Researcher: The binder covers a patch of strands, with adjoining loops and a helix, on translation initiation factor IF-3 from the Parcubacteria group.

The target is: MRINHQIKSEKLIVIDETGKSLGILSRENALKAAVEKGLDLLEVNPAANPPVAKILDYGKFEYHQRKAERKIKTIHKNQELKIVRIGLKTSAHDAGVKAGQADKFLQKGHKVKLEIFLRGREKAHRDLAKQKLIEFEKLIKEAHKLDGNAISTPSGWSLMIHK

The starting minibinder is: SEYVERLVERAIRSVERALVRVRYIRRTGELDKDDVDVVEVKLYKLAGLLQKLLAEARARRARQ

Predicted starting complex, target first:
Amino acid sequence: MRINHQIKSEKLIVIDETGKSLGILSRENALKAAVEKGLDLLEVNPAANPPVAKILDYGKFEYHQRKAERKIKTIHKNQELKIVRIGLKTSAHDAGVKAGQADKFLQKGHKVKLEIFLRGREKAHRDLAKQKLIEFEKLIKEAHKLDGNAISTPSGWSLMIHK
Amino acid sequence: SEYVERLVERAIRSVERALVRVRYIRRTGELDKDDVDVVEVKLYKLAGLLQKLLAEARARRARQ
Repeated sequence: MRINHQIKSEKLIVIDETGKSLGILSRENALKAAVEKGLDLLEVNPAANPPVAKILDYGKFEYHQRKAERKIKTIHKNQELKIVRIGLKTSAHDAGVKAGQADKFLQKGHKVKLEIFLRGREKAHRDLAKQKLIEFEKLIKEAHKLDGNAISTPSGWSLMIHK
Repeated sequence: SEYVERLVERAIRSVERALVRVRYIRRTGELDKDDVDVVEVKLYKLAGLLQKLLAEARARRARQ
């Protein structure tokens, strides 16, 4: 966005610090109005005819914009992908423990990837592994949605779930 | 198409209505002026992007 003397247009629709339109002003008079208020002139819509400029404190605007953008990034960063893995020989007790881990991740708002990992000769039992993964998903008590069907992987199967 | 142009025009009018509401919000004095400025500037920028999209839609129709 262009500011103050960077603005090229000879005429501007000028919005004052209160959000009131001052109408169409020359670039010179728009700059003068901002200076008289101890403020800056920011070209907020260059595509308008004439372009729109806003009178504001650019330092405060930039600071608050940057602060708001950091808060948004922090919210997205707190949602993570968590992985819960079982094997073909995972006991009913251990499956229950891992289902509890998945419950906790879902409660915190994470996406959860459920995996069954096949080793060596176990890879010949991919249908049984898929069934075991689906049965494992049913042990999860926290309400959730599936991101489609179980996906075949080189080492077994995976299934994405979220709250 | 002429239909797509009308949809973009309606979107621009919606942004303009939001700017009117932002002015009312500012008049309450209940919110931080600098936070309101951020919203207002983003709405003007969005209006500009929609105006560019409208210009592109019109240019494509003119080439037919």

Modeller: Its second helix lies across that patch, with its first helix alongside. All structures and outcomes here are computed rather than measured, so real binding may differ.

Researcher: Our reference is the best design so far, initially this one. Is a candidate with binder mutations Lys33Tyr, Asp35Thr and Tyr44Thr predicted to bind more tightly or more loosely?

Modeller: Far more loosely, with no reliable predicted placement. Binder Tyr44 rests on target Ile15, Val44 and Val52, while the other two only graze the target. Losing the ring's nonpolar contacts is a plausible cause, though not isolated.

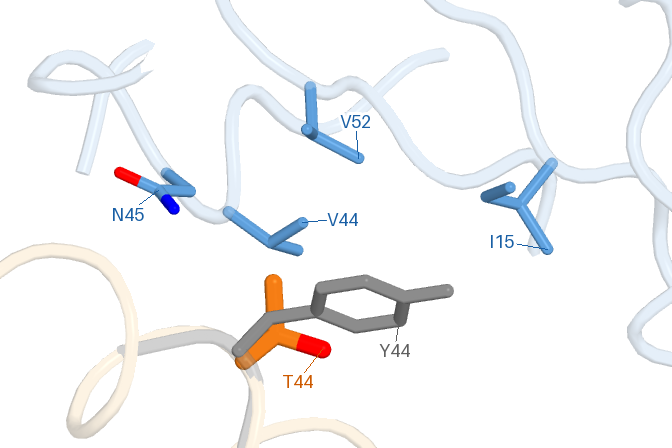
Tyr44Thr is overlaid on the reference pose, old side chain gray and new orange, with target Ile15, Val44, Asn45 and Val52 in blue. Throughout, dashed lines are the polar contacts of just the one model drawn; some don't hold up in repeat predictions, and the text doesn't count them.

Researcher: Does Asp34Tyr sacrifice predicted binding strength?

Modeller: No, predicted strength improves greatly, and this becomes the reference. Both side chains lie against target Lys60 and His64, but a ring probably covers the lysine's carbon chain and the histidine better. Binder Arg26 loses a hydrogen bond to the backbone of target Thr18.

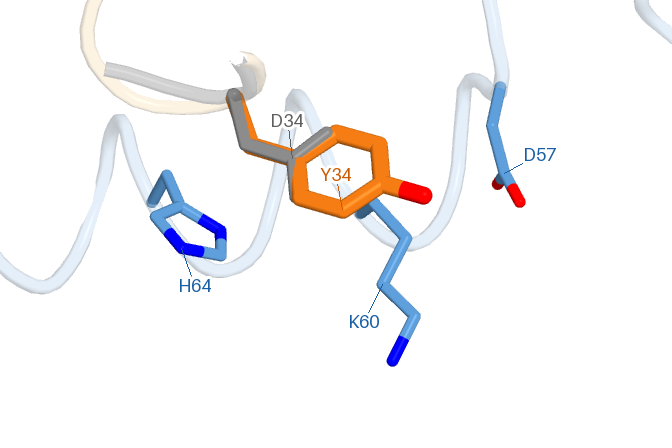
Asp34Tyr is shown with target Asp57, Lys60 and His64.

Researcher: What's the outcome of Arg26Leu?

Modeller: A reduction in predicted binding. Leucine still touches target Thr18 and removes a positive charge near target Lys54, while binder Lys33 gains a hydrogen bond to the backbone of target Glu17. These contacts don't explain the decline.

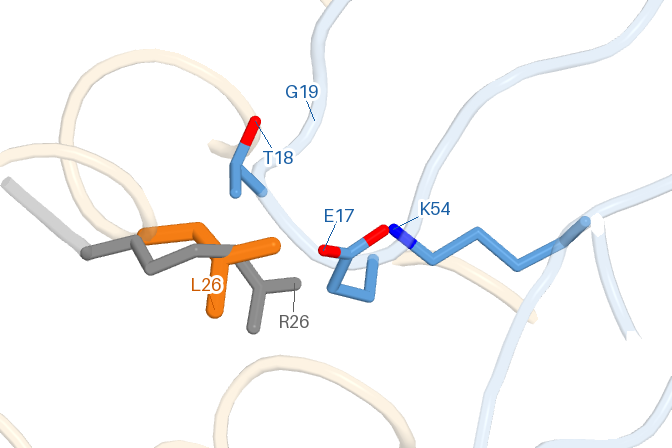
Arg26Leu is shown with target Glu17, Thr18, Gly19 and Lys54.

Researcher: Is Tyr24Glu worth synthesizing for tighter binding?

Modeller: Probably not; predicted binding looks unchanged. Neither side chain at this first-helix position keeps in contact with the target.

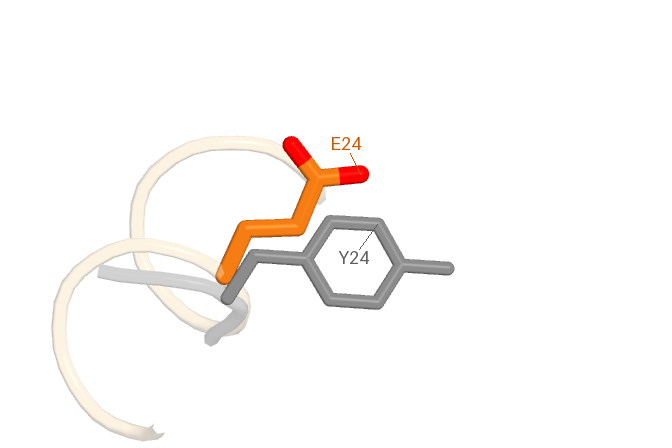
Tyr24Glu has no target residue close enough to draw.

Researcher: Do Tyr34Ser, Tyr44Ser and Lys52Trp together tighten or loosen predicted binding?

Modeller: They loosen it greatly in the model, leaving no dependable pose. Small serines replace the rings covering the target's helix and strands, which may suffice, though bulky tryptophan near target Ala47 could contribute.

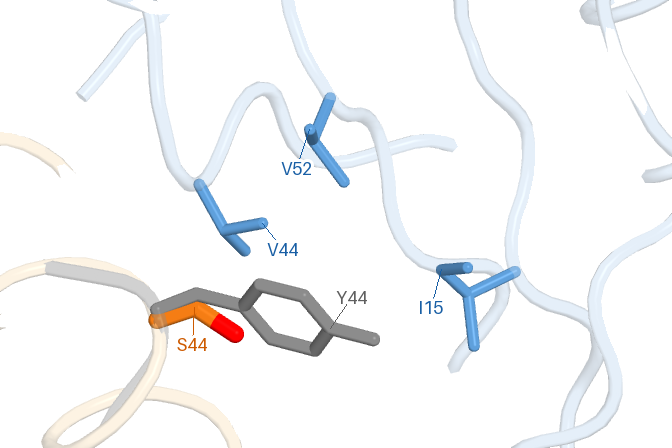
Tyr44Ser is overlaid on the reference pose beside target Ile15, Val44 and Val52.

Researcher: Does Arg23Lys cost any modelled strength?

Modeller: No, modelled strength is preserved. Arginine leans on target Gly19, whereas lysine only brushes it and target Thr18, suggesting this loop contact contributes little.

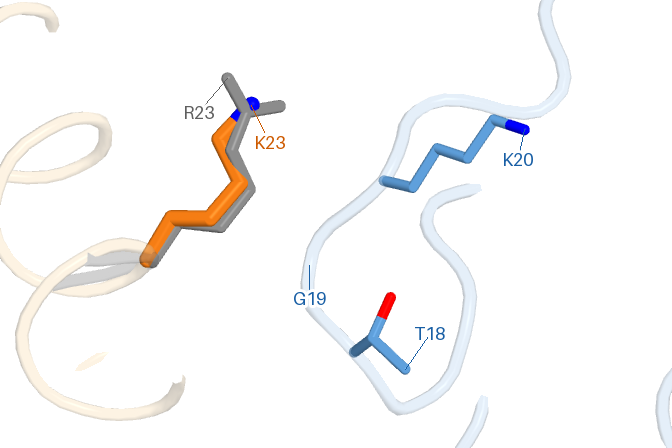
Arg23Lys is shown with target Thr18, Gly19 and Lys20.

Researcher: What comes of Tyr44Val?

Modeller: A large reduction in predicted binding. Valine still meets target Val44 and Val52 but no longer reaches Ile15. Binder Val41 also loses target Met1 and Leu42, and binder Gln51 its hydrogen bond to target Asn45. Being nonpolar seems insufficient without the ring's reach.

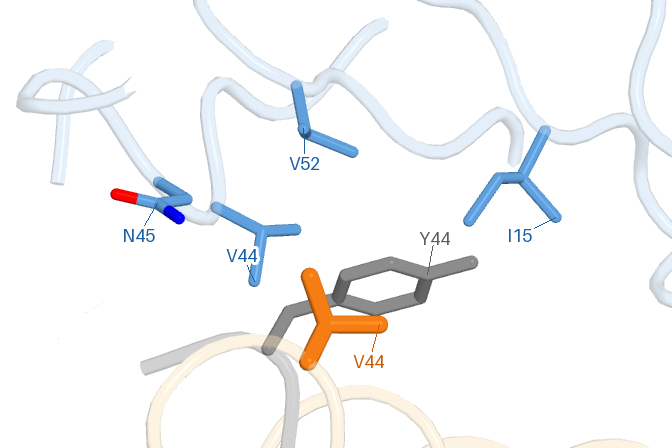
Tyr44Val is shown with target Ile15, Val44, Asn45 and Val52.

Researcher: Is a candidate with Arg23Asp and Val41Arg worth making?

Modeller: No, it is predicted to bind far worse, and its placement is uncertain. Binder Val41 nestles among target Met1, Leu42, Val44 and Phe61, where a long, charged side chain probably fits badly. The aspartate's share is unresolved.

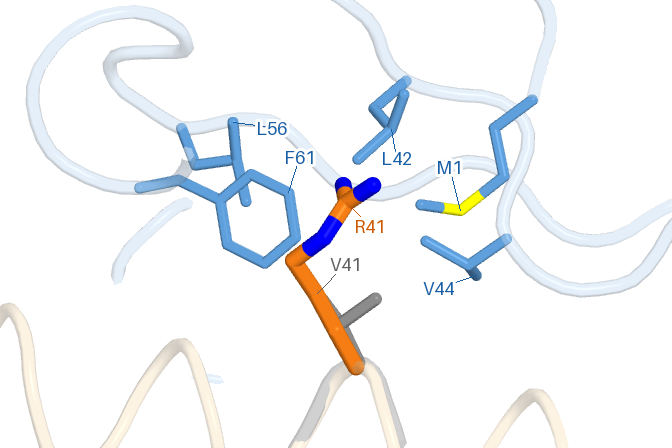
Val41Arg is overlaid on the reference pose beside target Met1, Leu42, Val44, Leu56 and Phe61.

Researcher: With Glu40Ser and Tyr44Glu, is predicted binding tighter or looser?

Modeller: Far looser, without a trustworthy predicted pose. The mutations remove binder Glu40's salt bridge to target Lys54 and put a charge where the ring met nonpolar strand residues. Either could hurt.

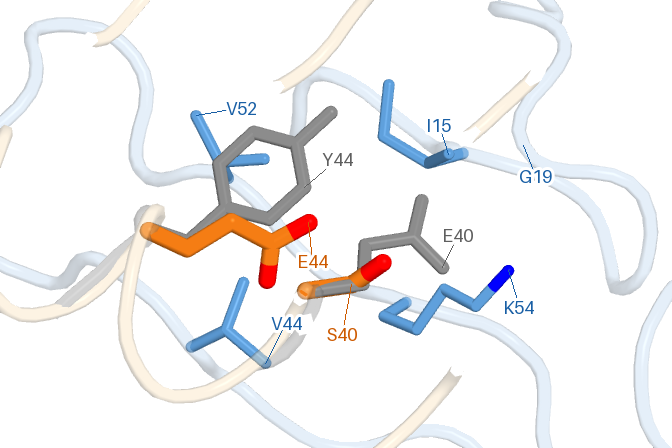
Tyr44Glu and Glu40Ser are overlaid on the reference pose beside target Ile15, Gly19, Val44, Val52 and Lys54.

Researcher: Does Val8Leu give up predicted strength?

Modeller: No, predicted strength holds. Neither residue at this first-helix site steadily touches the target.

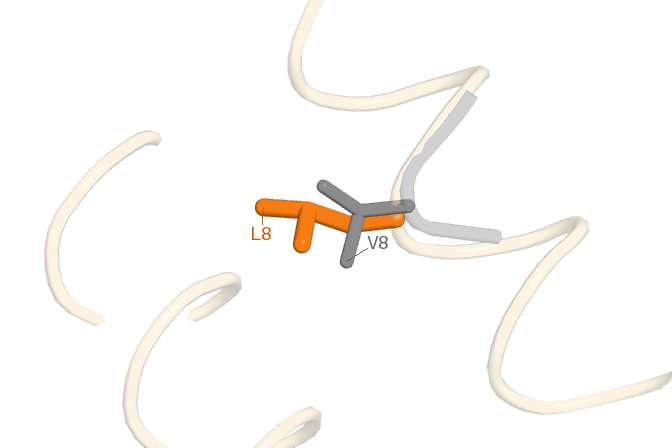
Val8Leu has no target residue near enough to draw.

Researcher: What's the outcome of Asp32Ala, Glu40Ser and Lys52Arg?

Modeller: A large drop in computed binding, with no reliable placement. The binder's loop residue Asp32 had hydrogen-bonded to target His64, and its Glu40 had paired with target Lys54. Losing these polar links may matter, but arginine near target Ala47 can't be excluded.

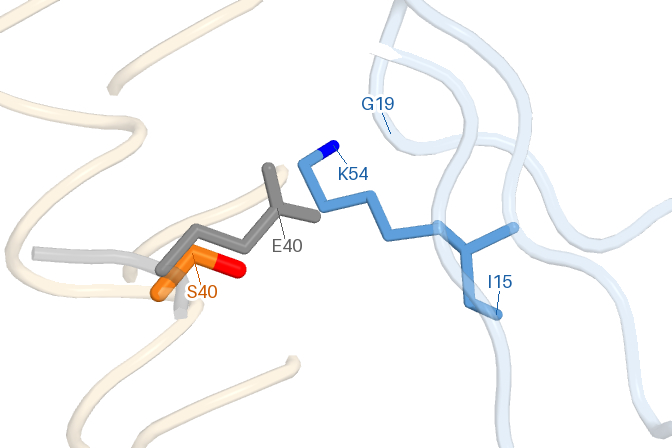
Glu40Ser is shown with target Ile15, Gly19 and Lys54.

Researcher: Would Lys42Ser with Lys52Leu merit synthesis?

Modeller: Likely yes; predicted binding improves, and both join the reference. Serine gives up lysine's glancing contact with target Gln65 and Glu69, while leucine keeps the contact with target Ala47. A nonpolar partner may suit that alanine better, though neither mutation is tested alone.

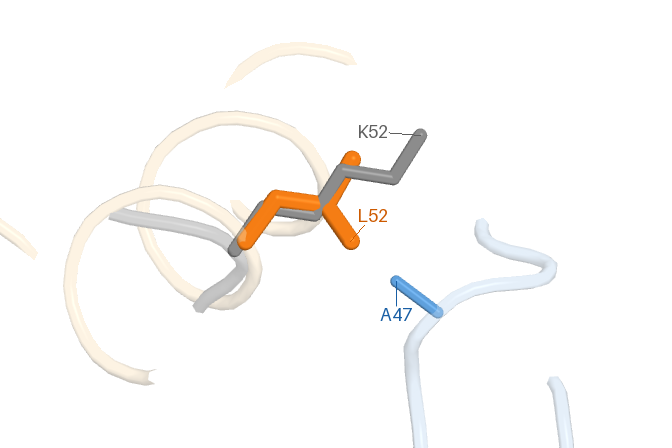
Lys52Leu is shown with target Ala47.

Researcher: Do Arg23Gly, Lys45Val and Ala47Glu make modelled binding tighter or looser?

Modeller: Neither; it is modelled as about the same. Glycine drops a contact with target Lys20, valine loosens one with target Met1, and glutamate, like alanine, skims target Asn45. Binder Arg13 gains a salt bridge to target Glu69 and, with binder Glu16, meets target Ile72, perhaps compensating.

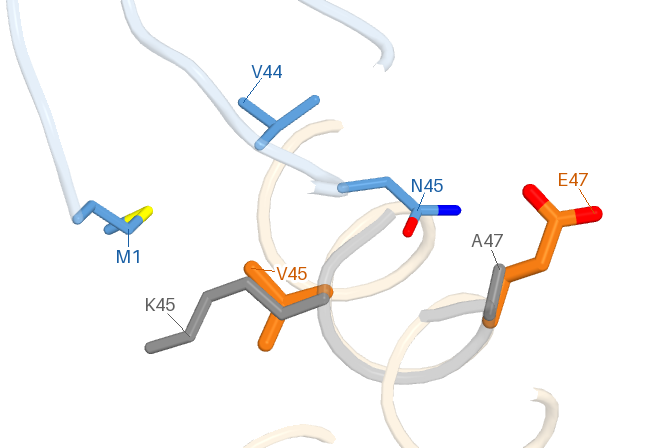
Lys45Val and Ala47Glu are shown with target Met1, Val44 and Asn45.

Researcher: Do Asp32Met and Tyr34Ser sacrifice predicted strength?

Modeller: Yes, predicted strength falls sharply. Serine touches and hydrogen-bonds to target His64 but loses target Lys60, and methionine loses aspartate's now faint contact with that histidine. This again suggests the ring's breadth matters, although the two effects aren't separated.

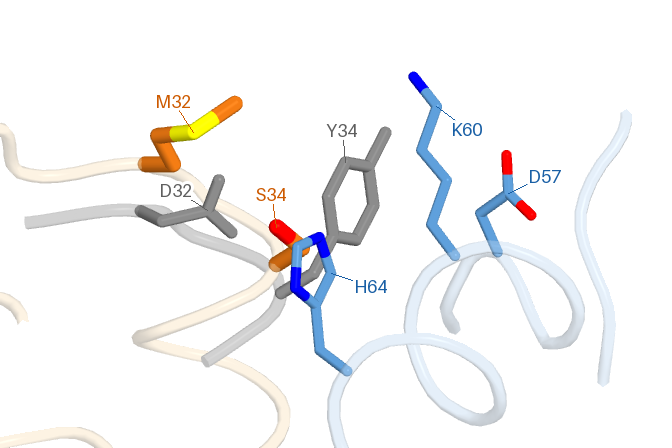
Tyr34Ser and Asp32Met are shown with target Asp57, Lys60 and His64.

Researcher: What results from Val41Leu?

Modeller: A large reduction in expected binding. Leucine keeps target Val44 and Phe61 but trades Met1 and Leu42 for Lys54 and Leu56. Both side chains are hydrophobic, so the pocket apparently selects for valine's compact shape.

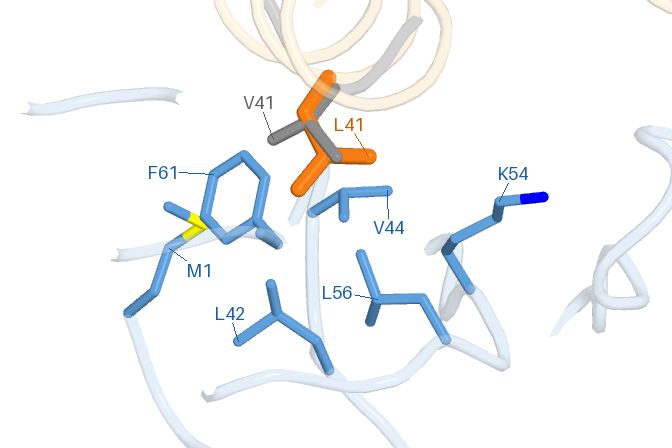
Val41Leu is shown with target Met1, Leu42, Val44, Lys54, Leu56 and Phe61.

Researcher: Is Leu52Val worth synthesizing?

Modeller: Probably not; computed binding looks unchanged. The shorter side chain only grazes target Ala47, so close packing there seems dispensable.

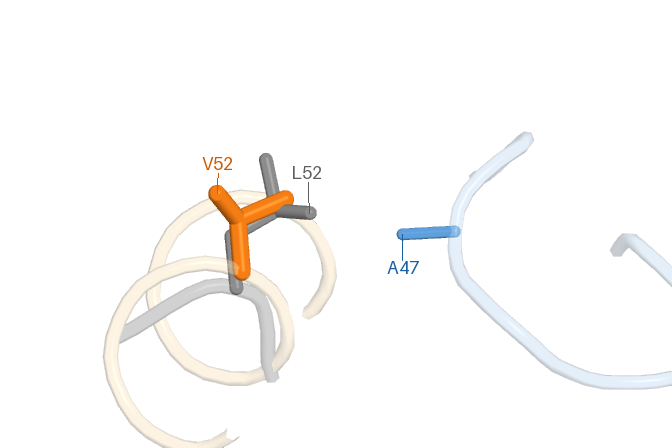
Leu52Val is shown with target Ala47.

Researcher: Is a candidate with Ala47Leu and Gln51Lys expected to bind more tightly or more loosely?

Modeller: More loosely, by the prediction. Leucine skims target Asn45 as alanine does, while lysine loses glutamine's hydrogen bond to it and finds no lasting partner. That unreplaced contact may be the cost, though leucine could contribute.

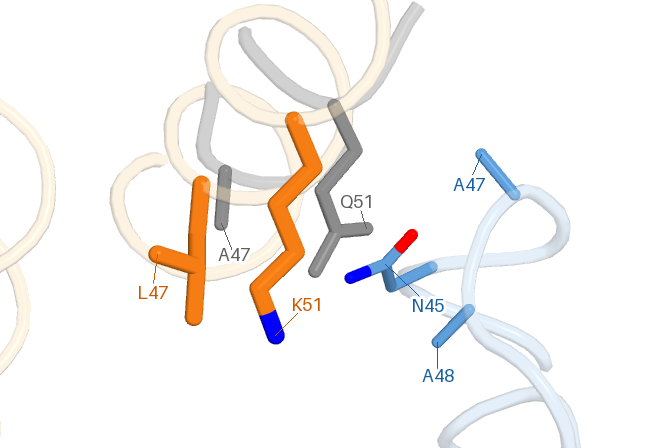
Gln51Lys and Ala47Leu are shown with target Asn45, Ala47 and Ala48.

Researcher: Does Arg26Asn cost predicted strength?

Modeller: Yes, predicted strength declines. Asparagine swaps packing against target Thr18 for a hydrogen bond to its backbone. As with leucine, binder Lys33 bonds to the backbone of target Glu17. Both replacements are shorter and uncharged, but why arginine fares better remains unclear.

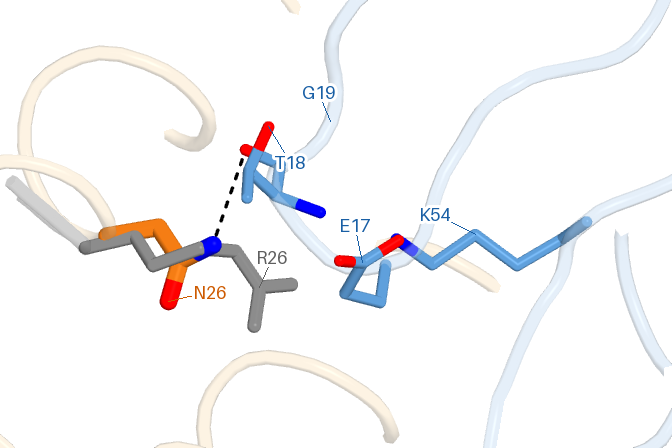
Arg26Asn is shown with target Glu17, Thr18, Gly19 and Lys54.

Researcher: What's the outcome of Arg13Tyr, Arg21Ile and Gln51Met?

Modeller: An improvement in predicted binding, and all three are kept. Neither arginine has a steady partner in the reference, whereas tyrosine lies against target Glu69 and Ile72, and isoleucine against target Ala68. Methionine exchanges the hydrogen bond to target Asn45 for contact with target Ala47 and Ala48.

Binder Glu16 also gains a hydrogen bond to target His76, and binder Arg17 a salt bridge to target Glu69, while binder Arg26 leaves target Thr18. Broader packing plausibly helps, but no single mutation can take the credit.

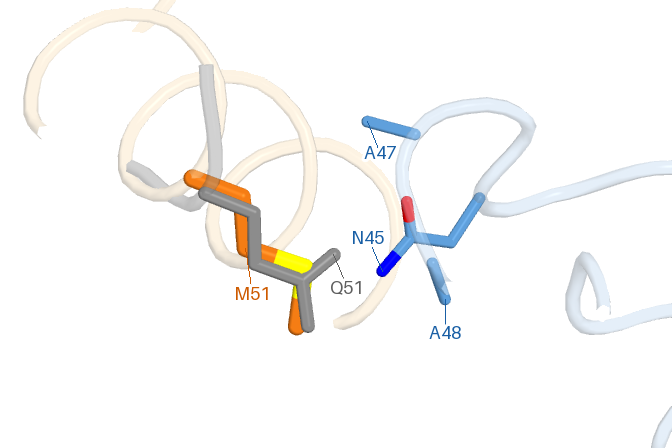
Gln51Met is shown with target Asn45, Ala47 and Ala48.

Researcher: Which design is best overall?

Modeller: That candidate, carrying Arg13Tyr, Arg21Ile, Asp34Tyr, Lys42Ser, Gln51Met and Lys52Leu. It is predicted to bind far better than the start, with a confidently modelled interface.

Its sequence is: SEYVERLVERAIYSVERALVIVRYIRRTGELDKYDVDVVEVSLYKLAGLLMLLLAEARARRARQ

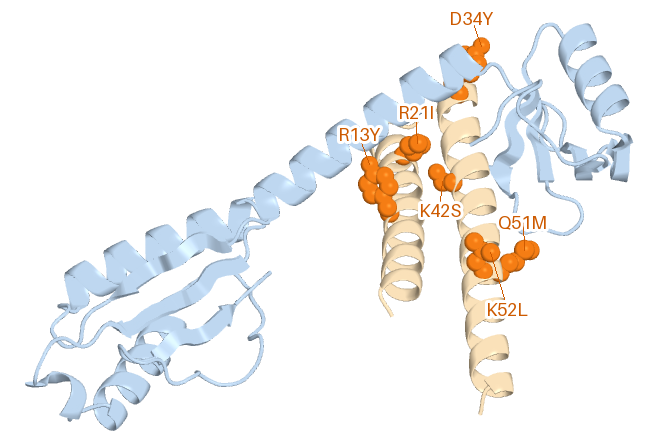
The whole final complex shows the target pale blue, the binder pale orange and side chains differing from the start as orange spheres.

Researcher: What does this target want from a binder?

Modeller: On the binder's second helix, the predictions favor Tyr34's ring against target Lys60 and His64, compact Val41 in the hydrophobic pocket, and Tyr44's ring across the nonpolar strand residues. Binder Glu40 opposite target Lys54 also looks worth keeping, though that rests on combined mutations. With the same caution, they favor nonpolar binder residues at 51 and 52 by the target's loop alanines, and binder Tyr13 and Ile21 along its helix.

They disfavor small or acidic replacements at binder positions 34 and 44, longer side chains at 41, and leucine or asparagine at 26 while that position meets the target. Binder positions 8, 23 and 24 appear more tolerant.